The target is a DUF2787 domain-containing protein from Gammaproteobacteria.

Target sequence: MSLRLCRRSFNFRDPKYTADDGGYHPVEIRLEKDGEYWRFCYITDFCYVGSGYCAELAKDLDFDFDAGVFQNLFGTYPIEQGIEMYQIWEQNFVYYVMIAKVFDISFSVEE

Starting antibody Fv, numbered sequentially along its heavy (H:) and light (L:) chains: VH: QVQLVQSGAEVKKPGSSVKVSCKASGGTSSLYYIHWVRQAPGQGLEWMGIIFPTIGLTYYNQRFKGRVTITADESTSTAYMELSSLRSEDTAVYYCARDPAKRGSSAALYVWGQGTLVTVSS VL: DIVMTQTPLSLSVTPGQPASISCRSSQSLLSSNGKNPLHWYLQKPGQSPQLLIYEGSNRSSGVPDRFSGSGSGTDFTLKISRVEAEDVGVYYCMQTLQLPLTFGQGTKLEIK

Co-folded model of the target and the binder:
Amino acid sequence: MSLRLCRRSFNFRDPKYTADDGGYHPVEIRLEKDGEYWRFCYITDFCYVGSGYCAELAKDLDFDFDAGVFQNLFGTYPIEQGIEMYQIWEQNFVYYVMIAKVFDISFSVEE
Amino acid sequence: QVQLVQSGAEVKKPGSSVKVSCKASGGTSSLYYIHWVRQAPGQGLEWMGIIFPTIGLTYYNQRFKGRVTITADESTSTAYMELSSLRSEDTAVYYCARDPAKRGSSAALYVWGQGTLVTVSS
Amino acid sequence: DIVMTQTPLSLSVTPGQPASISCRSSQSLLSSNGKNPLHWYLQKPGQSPQLLIYEGSNRSSGVPDRFSGSGSGTDFTLKISRVEAEDVGVYYCMQTLQLPLTFGQGTKLEIK
Repeated sequence: MSLRLCRRSFNFRDPKYTADDGGYHPVEIRLEKDGEYWRFCYITDFCYVGSGYCAELAKDLDFDFDAGVFQNLFGTYPIEQGIEMYQIWEQNFVYYVMIAKVFDISFSVEE
Repeated sequence: QVQLVQSGAEVKKPGSSVKVSCKASGGTSSLYYIHWVRQAPGQGLEWMGIIFPTIGLTYYNQRFKGRVTITADESTSTAYMELSSLRSEDTAVYYCARDPAKRGSSAALYVWGQGTLVTVSS
Repeated sequence: DIVMTQTPLSLSVTPGQPASISCRSSQSLLSSNGKNPLHWYLQKPGQSPQLLIYEGSNRSSGVPDRFSGSGSGTDFTLKISRVEAEDVGVYYCMQTLQLPLTFGQGTKLEIK
């Protein structure tokens, strides 16, 4: 019997977010089924970097639980050093999703 | 027209737990965002927490120090609030309430359940 | 937590007269999205709360036009132009700028 891994991604997108006008950063959350539970693979917040025609979406904050690292625009660190940043980020994110309702939310399943 | 119908009154002893149900019925039966609010006798309203069942996200008022758990079963259109380690000051009417799911809408509680009286007596 | 303070705590009004209820927040409720995250509820005797005004000034469905909300920042007002017997109950404001969500302590309206 082979066990197929099931992964689930949530994408949070503010349709008004642009490099010029600002807005709420896109977020992606990836989960993987681990027995009866779901565990985080990563949580990524994106922002535009650069200006005008050169603006591109890049990772702003990345909590990579599979690799055990935290990344921001300044570097990559052991994930333990990002815990306080994550707690602050999470409080804001929860408010944006639940109360301000700023995102269009989409869901996908992958292997 | 959507209605939120809650489970019946309960009498509990200190130290026990209570689980109140809130079923969406009529009109659309989607839960959307469900809040829990309580009101002690003769007192004002106290916000307890919120669930967004679509993604399983919850947030609890820290005043309950981890004693509150909010869950949902979308297949039955029912939300639940469980309060553990009950004290006499937890005697209150417990309400569920829904806010609009529309993006950009405020968390204005436009539909309320009828309330569930929970009495905690020693 | 944002503290919401209502005044007066109790109000006795002759039918047909105006009433005014104030709600003040411990910090500005000014929101970057341009909406006022402040809502008003009425709890009639023996009933669940019902939404009256959302986002500072918008009347909820079925709410008579004698109810109006105004204000911004830290100061908000609910006005009833002509109080009727059915308006008795406790009025609450609620802020939704910040978690946890918080209510004012309530204003009881009675008929003389």

Every structure and outcome here is a computed prediction, untested by experiment.

## Round 1

Q: Do H:Ile50 to Tyr, H:Arg103 to Tyr and H:Ser105 to Asp push affinity up or down?

A: Far down, by prediction, so the starting design remains our reference. Originally, H:Ile50 rests against target Met98 and H:Arg103 pairs with target Asp104. Tyrosine cannot keep that salt bridge, but the variant's placement is too uncertain to reveal the cause.

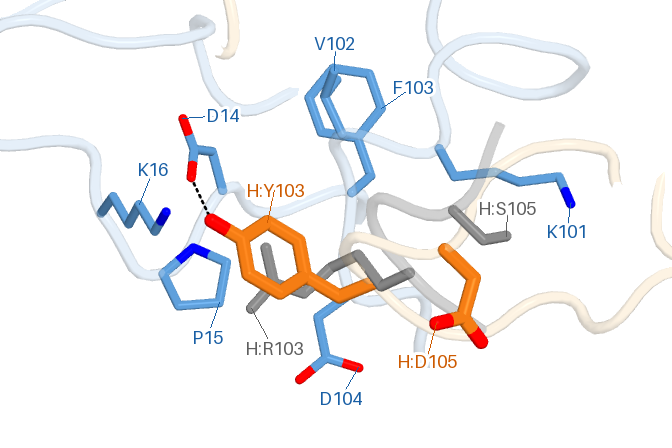
H:Arg103 to Tyr and H:Ser105 to Asp near target Lys101 and Asp104, with old side chains gray, new ones orange and target residues blue. These views use one predicted model apiece and draw its polar contacts as dashes; the text goes by what most predictions agree on, which may be fewer bonds.

## Round 2

Q: Would you expect H:Ile50 to Leu, H:Pro100 to Gln, H:Ser105 to Trp and H:Ala107 to Arg to help engagement?

A: No, they are predicted to hinder it badly. H:Pro100's backbone bonded to target Lys101, and H:Ala107 lay against target Ile99. Larger residues may crowd this loop, though no reliable pose emerges.

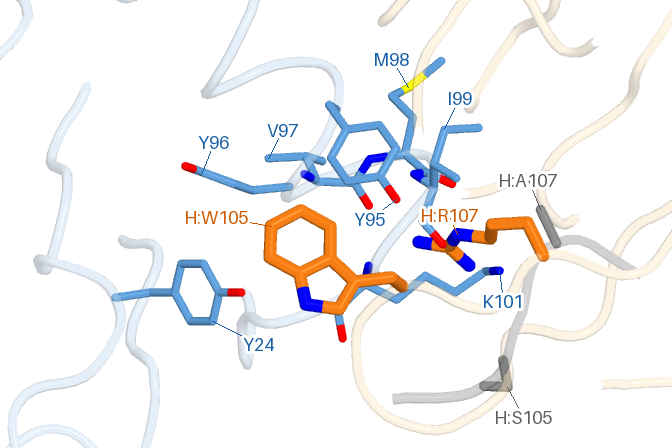
H:Ser105 to Trp and H:Ala107 to Arg, overlaid on the earlier pose near target Ile99 and Lys101.

## Round 3

Q: Do H:Gly104 to Trp and L:Gln98 to Ile make the binder less effective?

A: Yes, modelled binding weakens. The tryptophan keeps glycine's backbone bond and reaches target Tyr24 and Val102, but H:Pro100 and H:Ser106 lose their hydrogen bonds to target Lys101, perhaps because the loop shifts. Either residue at L:98 only grazes target Tyr95.

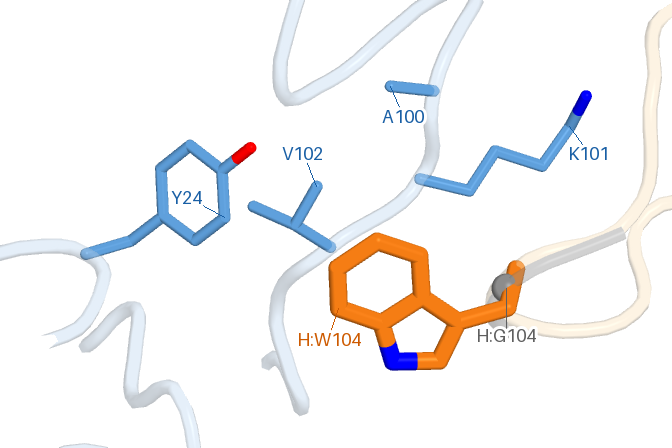
H:Gly104 to Trp beside target Tyr24, Lys101 and Val102.

## Round 4

Q: Which way does affinity move with H:Tyr33 to Phe, H:Phe52 to Tyr, H:Gly104 to Val and L:Leu101 to Ile?

A: Down, as computed, despite a new salt bridge from H:Lys102 to target Asp104. H:Phe33 lacks the hydroxyl that bonded to target Val97, H:Val104 loses glycine's bond to target Lys101, and L:Ile101 scarcely reaches target Ile99. H:Tyr52 packs as before. Any of these losses could contribute.

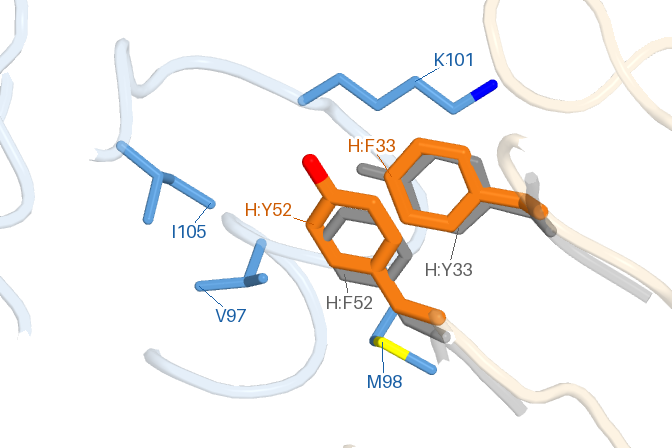
H:Phe52 to Tyr and H:Tyr33 to Phe near target Val97 and Met98.

## Round 5

Q: Should H:Leu57 to Ile, H:Arg103 to His and H:Ala107 to Thr help the binder engage?

A: Predicted engagement seems unaffected, and the reference stays. H:Ile57 lets go of target Val97, H:Ser106 loses its bond, and H:His103 trades the salt bridge for a hydrogen bond to target Val102's backbone. H:Thr107 adds one to target Ile99's backbone, so gains may offset losses.

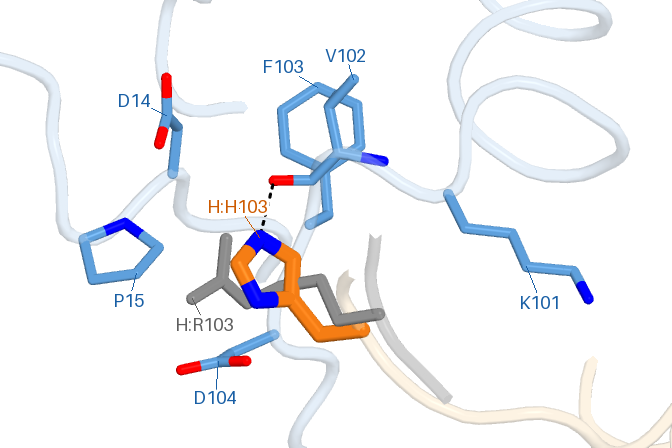
H:Arg103 to His near target Pro15, Val102 and Asp104.

## Round 6

Q: Do H:Tyr59 to Arg and H:Ser105 to Arg render binding less effective?

A: Yes, in the prediction. H:Arg59 keeps touching target Val94 and pairs with target Glu90, while H:105 remains peripheral. However, H:Ser106, H:Ala107 and L:Thr96 lose their respective contacts with target Lys101, Ile99 and Tyr95, apparently outweighing the new salt bridge.

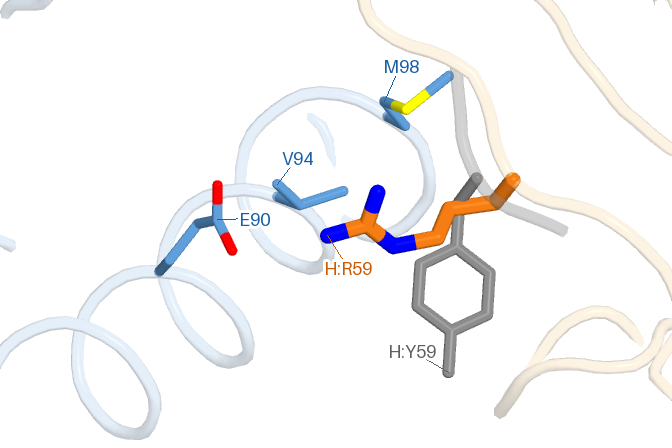
H:Tyr59 to Arg near target Glu90 and Val94.

## Round 7

Q: What is your guess for H:Ile51 to Phe, H:Leu57 to Phe, L:Thr96 to Ser and L:Leu101 to Asp: affinity up or down?

A: Predicted affinity falls steeply. H:Phe57 exchanges target Val97 and Met98 for Ile29, Phe40 and Phe93, while H:51 stays marginal. L:Ser96 loses the bond to target Tyr95, and L:Asp101 largely withdraws from target Ile99. A charge probably suits that greasy neighbour poorly.

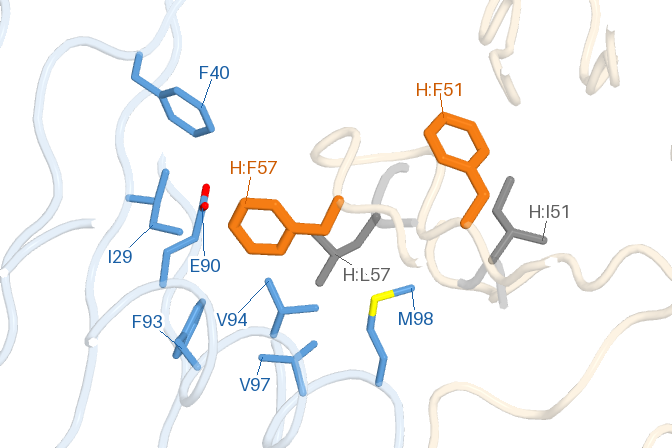
H:Leu57 to Phe and H:Ile51 to Phe with target Phe40, Phe93 and Met98.

## Round 8

Q: Would H:Thr54 to Ile, H:Ile55 to Leu, H:Thr58 to Ile and H:Asp99 to Thr aid engagement?

A: Yes, they are expected to help, and this becomes the reference. H:Ile54 meets target Phe10 where threonine had no lasting contact, and H:Leu55 retains target Phe10 and Phe12. H:Thr99 holds target Lys101 by a hydrogen bond instead of a salt bridge; H:58 hardly participates. Covering the aromatic patch plausibly helps, but no mutation is tested alone.

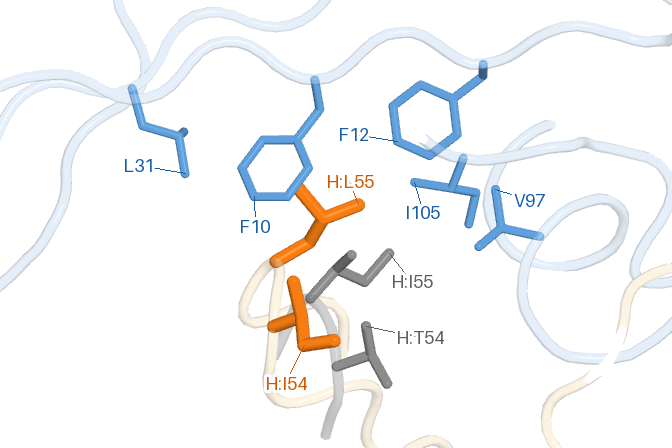
H:Ile55 to Leu and H:Thr54 to Ile near target Phe10 and Phe12.

## Round 9

Q: Is the binder less effective with H:Tyr33 to Val, H:Phe52 to Trp, L:Asn33 to Tyr and L:Leu99 to Met?

A: No, it is modelled as about equally effective, so round 8 stands. H:Val33 keeps target Met98 but gives up Val97 and Lys101, while H:Trp52 matches phenylalanine's contacts. L:Tyr33 newly engages target Tyr95 and Ala100, and L:Met99 extends to target Gln91 and Val94. The broader light-chain contact brings no evident net benefit.

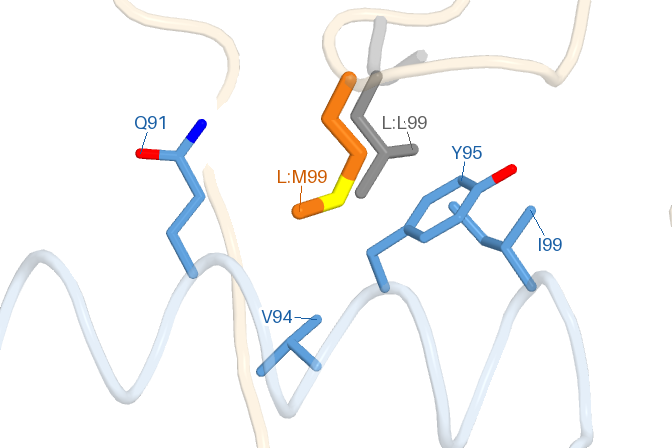
L:Leu99 to Met among target Gln91, Val94, Tyr95 and Ile99.

## Round 10

Q: In your opinion, do H:Tyr33 to Val and H:Phe52 to Met raise or lower affinity?

A: They raise predicted affinity, and both carry forward. Again H:Val33 keeps only target Met98, while H:Met52 retains target Val97 and Met98 but loses Ile105. Elsewhere, H:Ile54's backbone bonds to target Arg8 and H:Leu57 reaches target Phe93. Round 9 gains those too, so they cannot alone explain the improvement. Flexible methionine may fit beside valine better than tryptophan does.

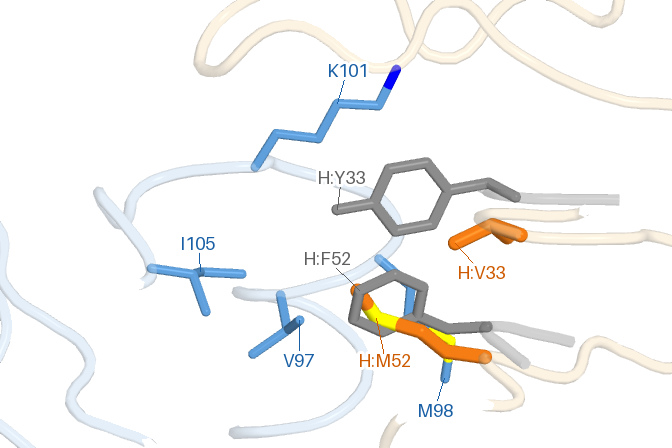
H:Phe52 to Met and H:Tyr33 to Val near target Val97 and Met98.

## Round 11

Q: Do you expect H:Leu57 to Ile, H:Gly104 to Lys and L:Thr96 to Leu to help?

A: No, computed engagement suffers greatly, with no trustworthy pose. In the reference, H:Leu57 sits against target Phe40, Phe93 and Val94, while H:Gly104 and L:Thr96 make backbone bonds to target Lys101 and Tyr95. As in rounds 3 and 4, the loop may need glycine's flexibility, though other mutations always accompany its loss.

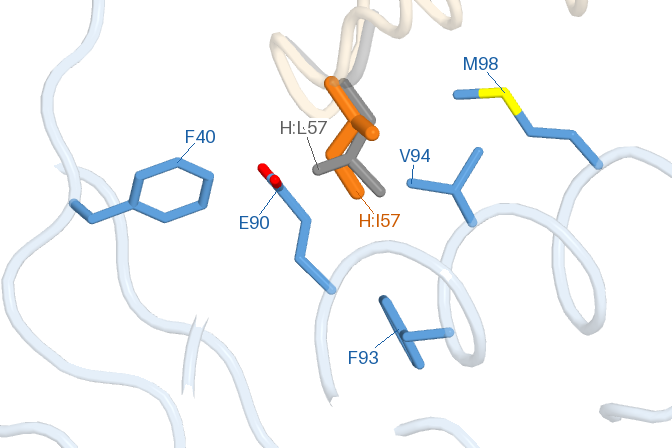
H:Leu57 to Ile with target Phe40, Phe93 and Val94.

## Round 12

Q: Do H:Leu57 to Ile and L:Gln98 to Asn leave the binder less effective?

A: Yes, predicted binding declines. H:Ile57 keeps target Phe93 and Val94 but swaps Phe40 for Met98, while L:Asn98, like glutamine, merely brushes target Tyr95. Branching nearer the backbone may fit this hydrophobic patch less well, although round 5 tolerates it in different surroundings.

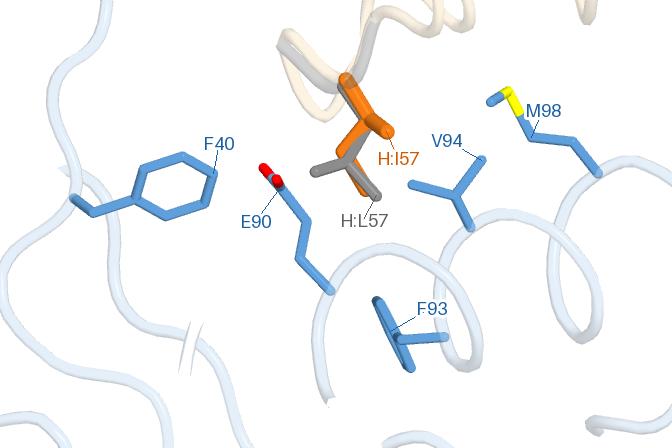
H:Leu57 to Ile near target Phe40 and Met98.

## Round 13

Q: Where do H:Ser29 to Asp, H:Ala101 to Val and L:Leu97 to Arg send affinity?

A: Up, by prediction, giving a new reference. H:Val101 reaches target Ile105, whereas the shorter alanine had no stable partner. H:29 still makes no steady contact, and L:Arg97 preserves the backbone bond to target Tyr95. The added hydrophobic packing is the likeliest explanation, though it is not isolated.

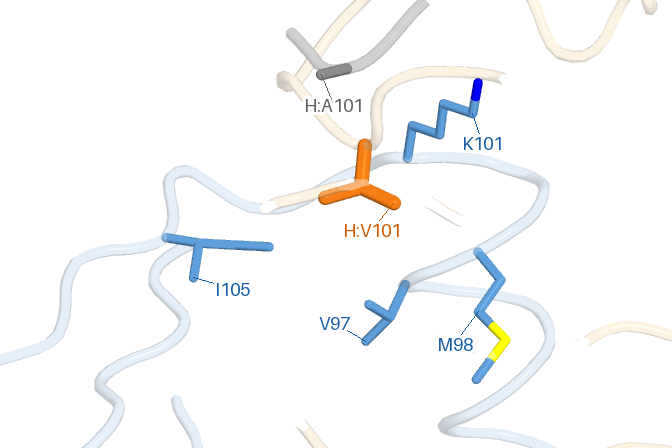
H:Ala101 to Val near target Ile105, with the old binder overlaid on the new pose.

## Round 14

Q: Would engagement benefit from H:Ser30 to Phe, L:Thr96 to Phe, L:Leu99 to Trp and L:Leu101 to Tyr?

A: No, it is predicted to be far poorer. The light-chain rings keep the old contacts, with L:Phe96 adding target Ile99 and L:Trp99 adding target Val94. H:Phe30 finds no partner, however, and H:Leu31, H:Thr99 and H:Val101 lose target Phe107, Lys101 and Ile105 respectively. The added bulk may displace the heavy chain.

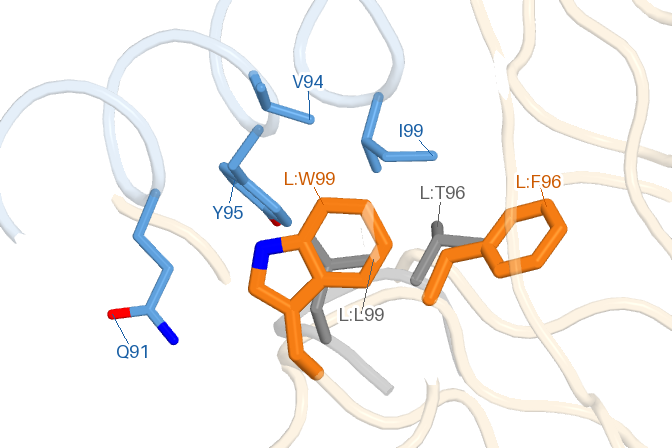
L:Leu99 to Trp and L:Thr96 to Phe near target Tyr95 and Ile99.

## What the predictions favor

The best design comes from round 13, carries the mutations of rounds 8 and 10 as well, and is predicted to bind far better than the start.

Final sequence: VH: QVQLVQSGAEVKKPGSSVKVSCKASGGTDSLYVIHWVRQAPGQGLEWMGIIMPILGLIYYNQRFKGRVTITADESTSTAYMELSSLRSEDTAVYYCARTPVKRGSSAALYVWGQGTLVTVSS VL: DIVMTQTPLSLSVTPGQPASISCRSSQSLLSSNGKNPLHWYLQKPGQSPQLLIYEGSNRSSGVPDRFSGSGSGTDFTLKISRVEAEDVGVYYCMQTRQLPLTFGQGTKLEIK

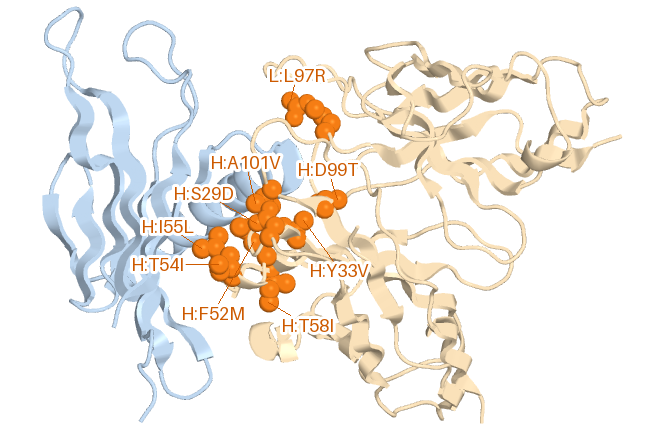
The final complex, with target pale blue, binder pale orange and mutated side chains as orange spheres.

The predictions favor moderately sized nonpolar side chains over the target's hydrophobic surface. H:Ile54 and H:Leu55 cover target Phe10 and Phe12, H:Leu57 meets target Phe40 and Phe93, and H:Val33, H:Ile50 and H:Met52 surround target Met98. H:Leu31 and H:Val101 reach target Ile105, while L:Leu99 and L:Leu101 hold target Ile99.

They also favor keeping the polar anchors: H:Thr99 and the backbones of H:Pro100, H:Gly104 and H:Ser106 around target Lys101, backbone bonds from L:96 and L:97 to target Tyr95, and salt bridges from H:Arg103 and H:Glu74 to target Asp104 and Arg8.

Judging from these combined mutations, they disfavor replacing H:Gly104, placing bulk or charge at H:105, putting an acid at L:101, and crowding the light-chain contacts with aromatic rings.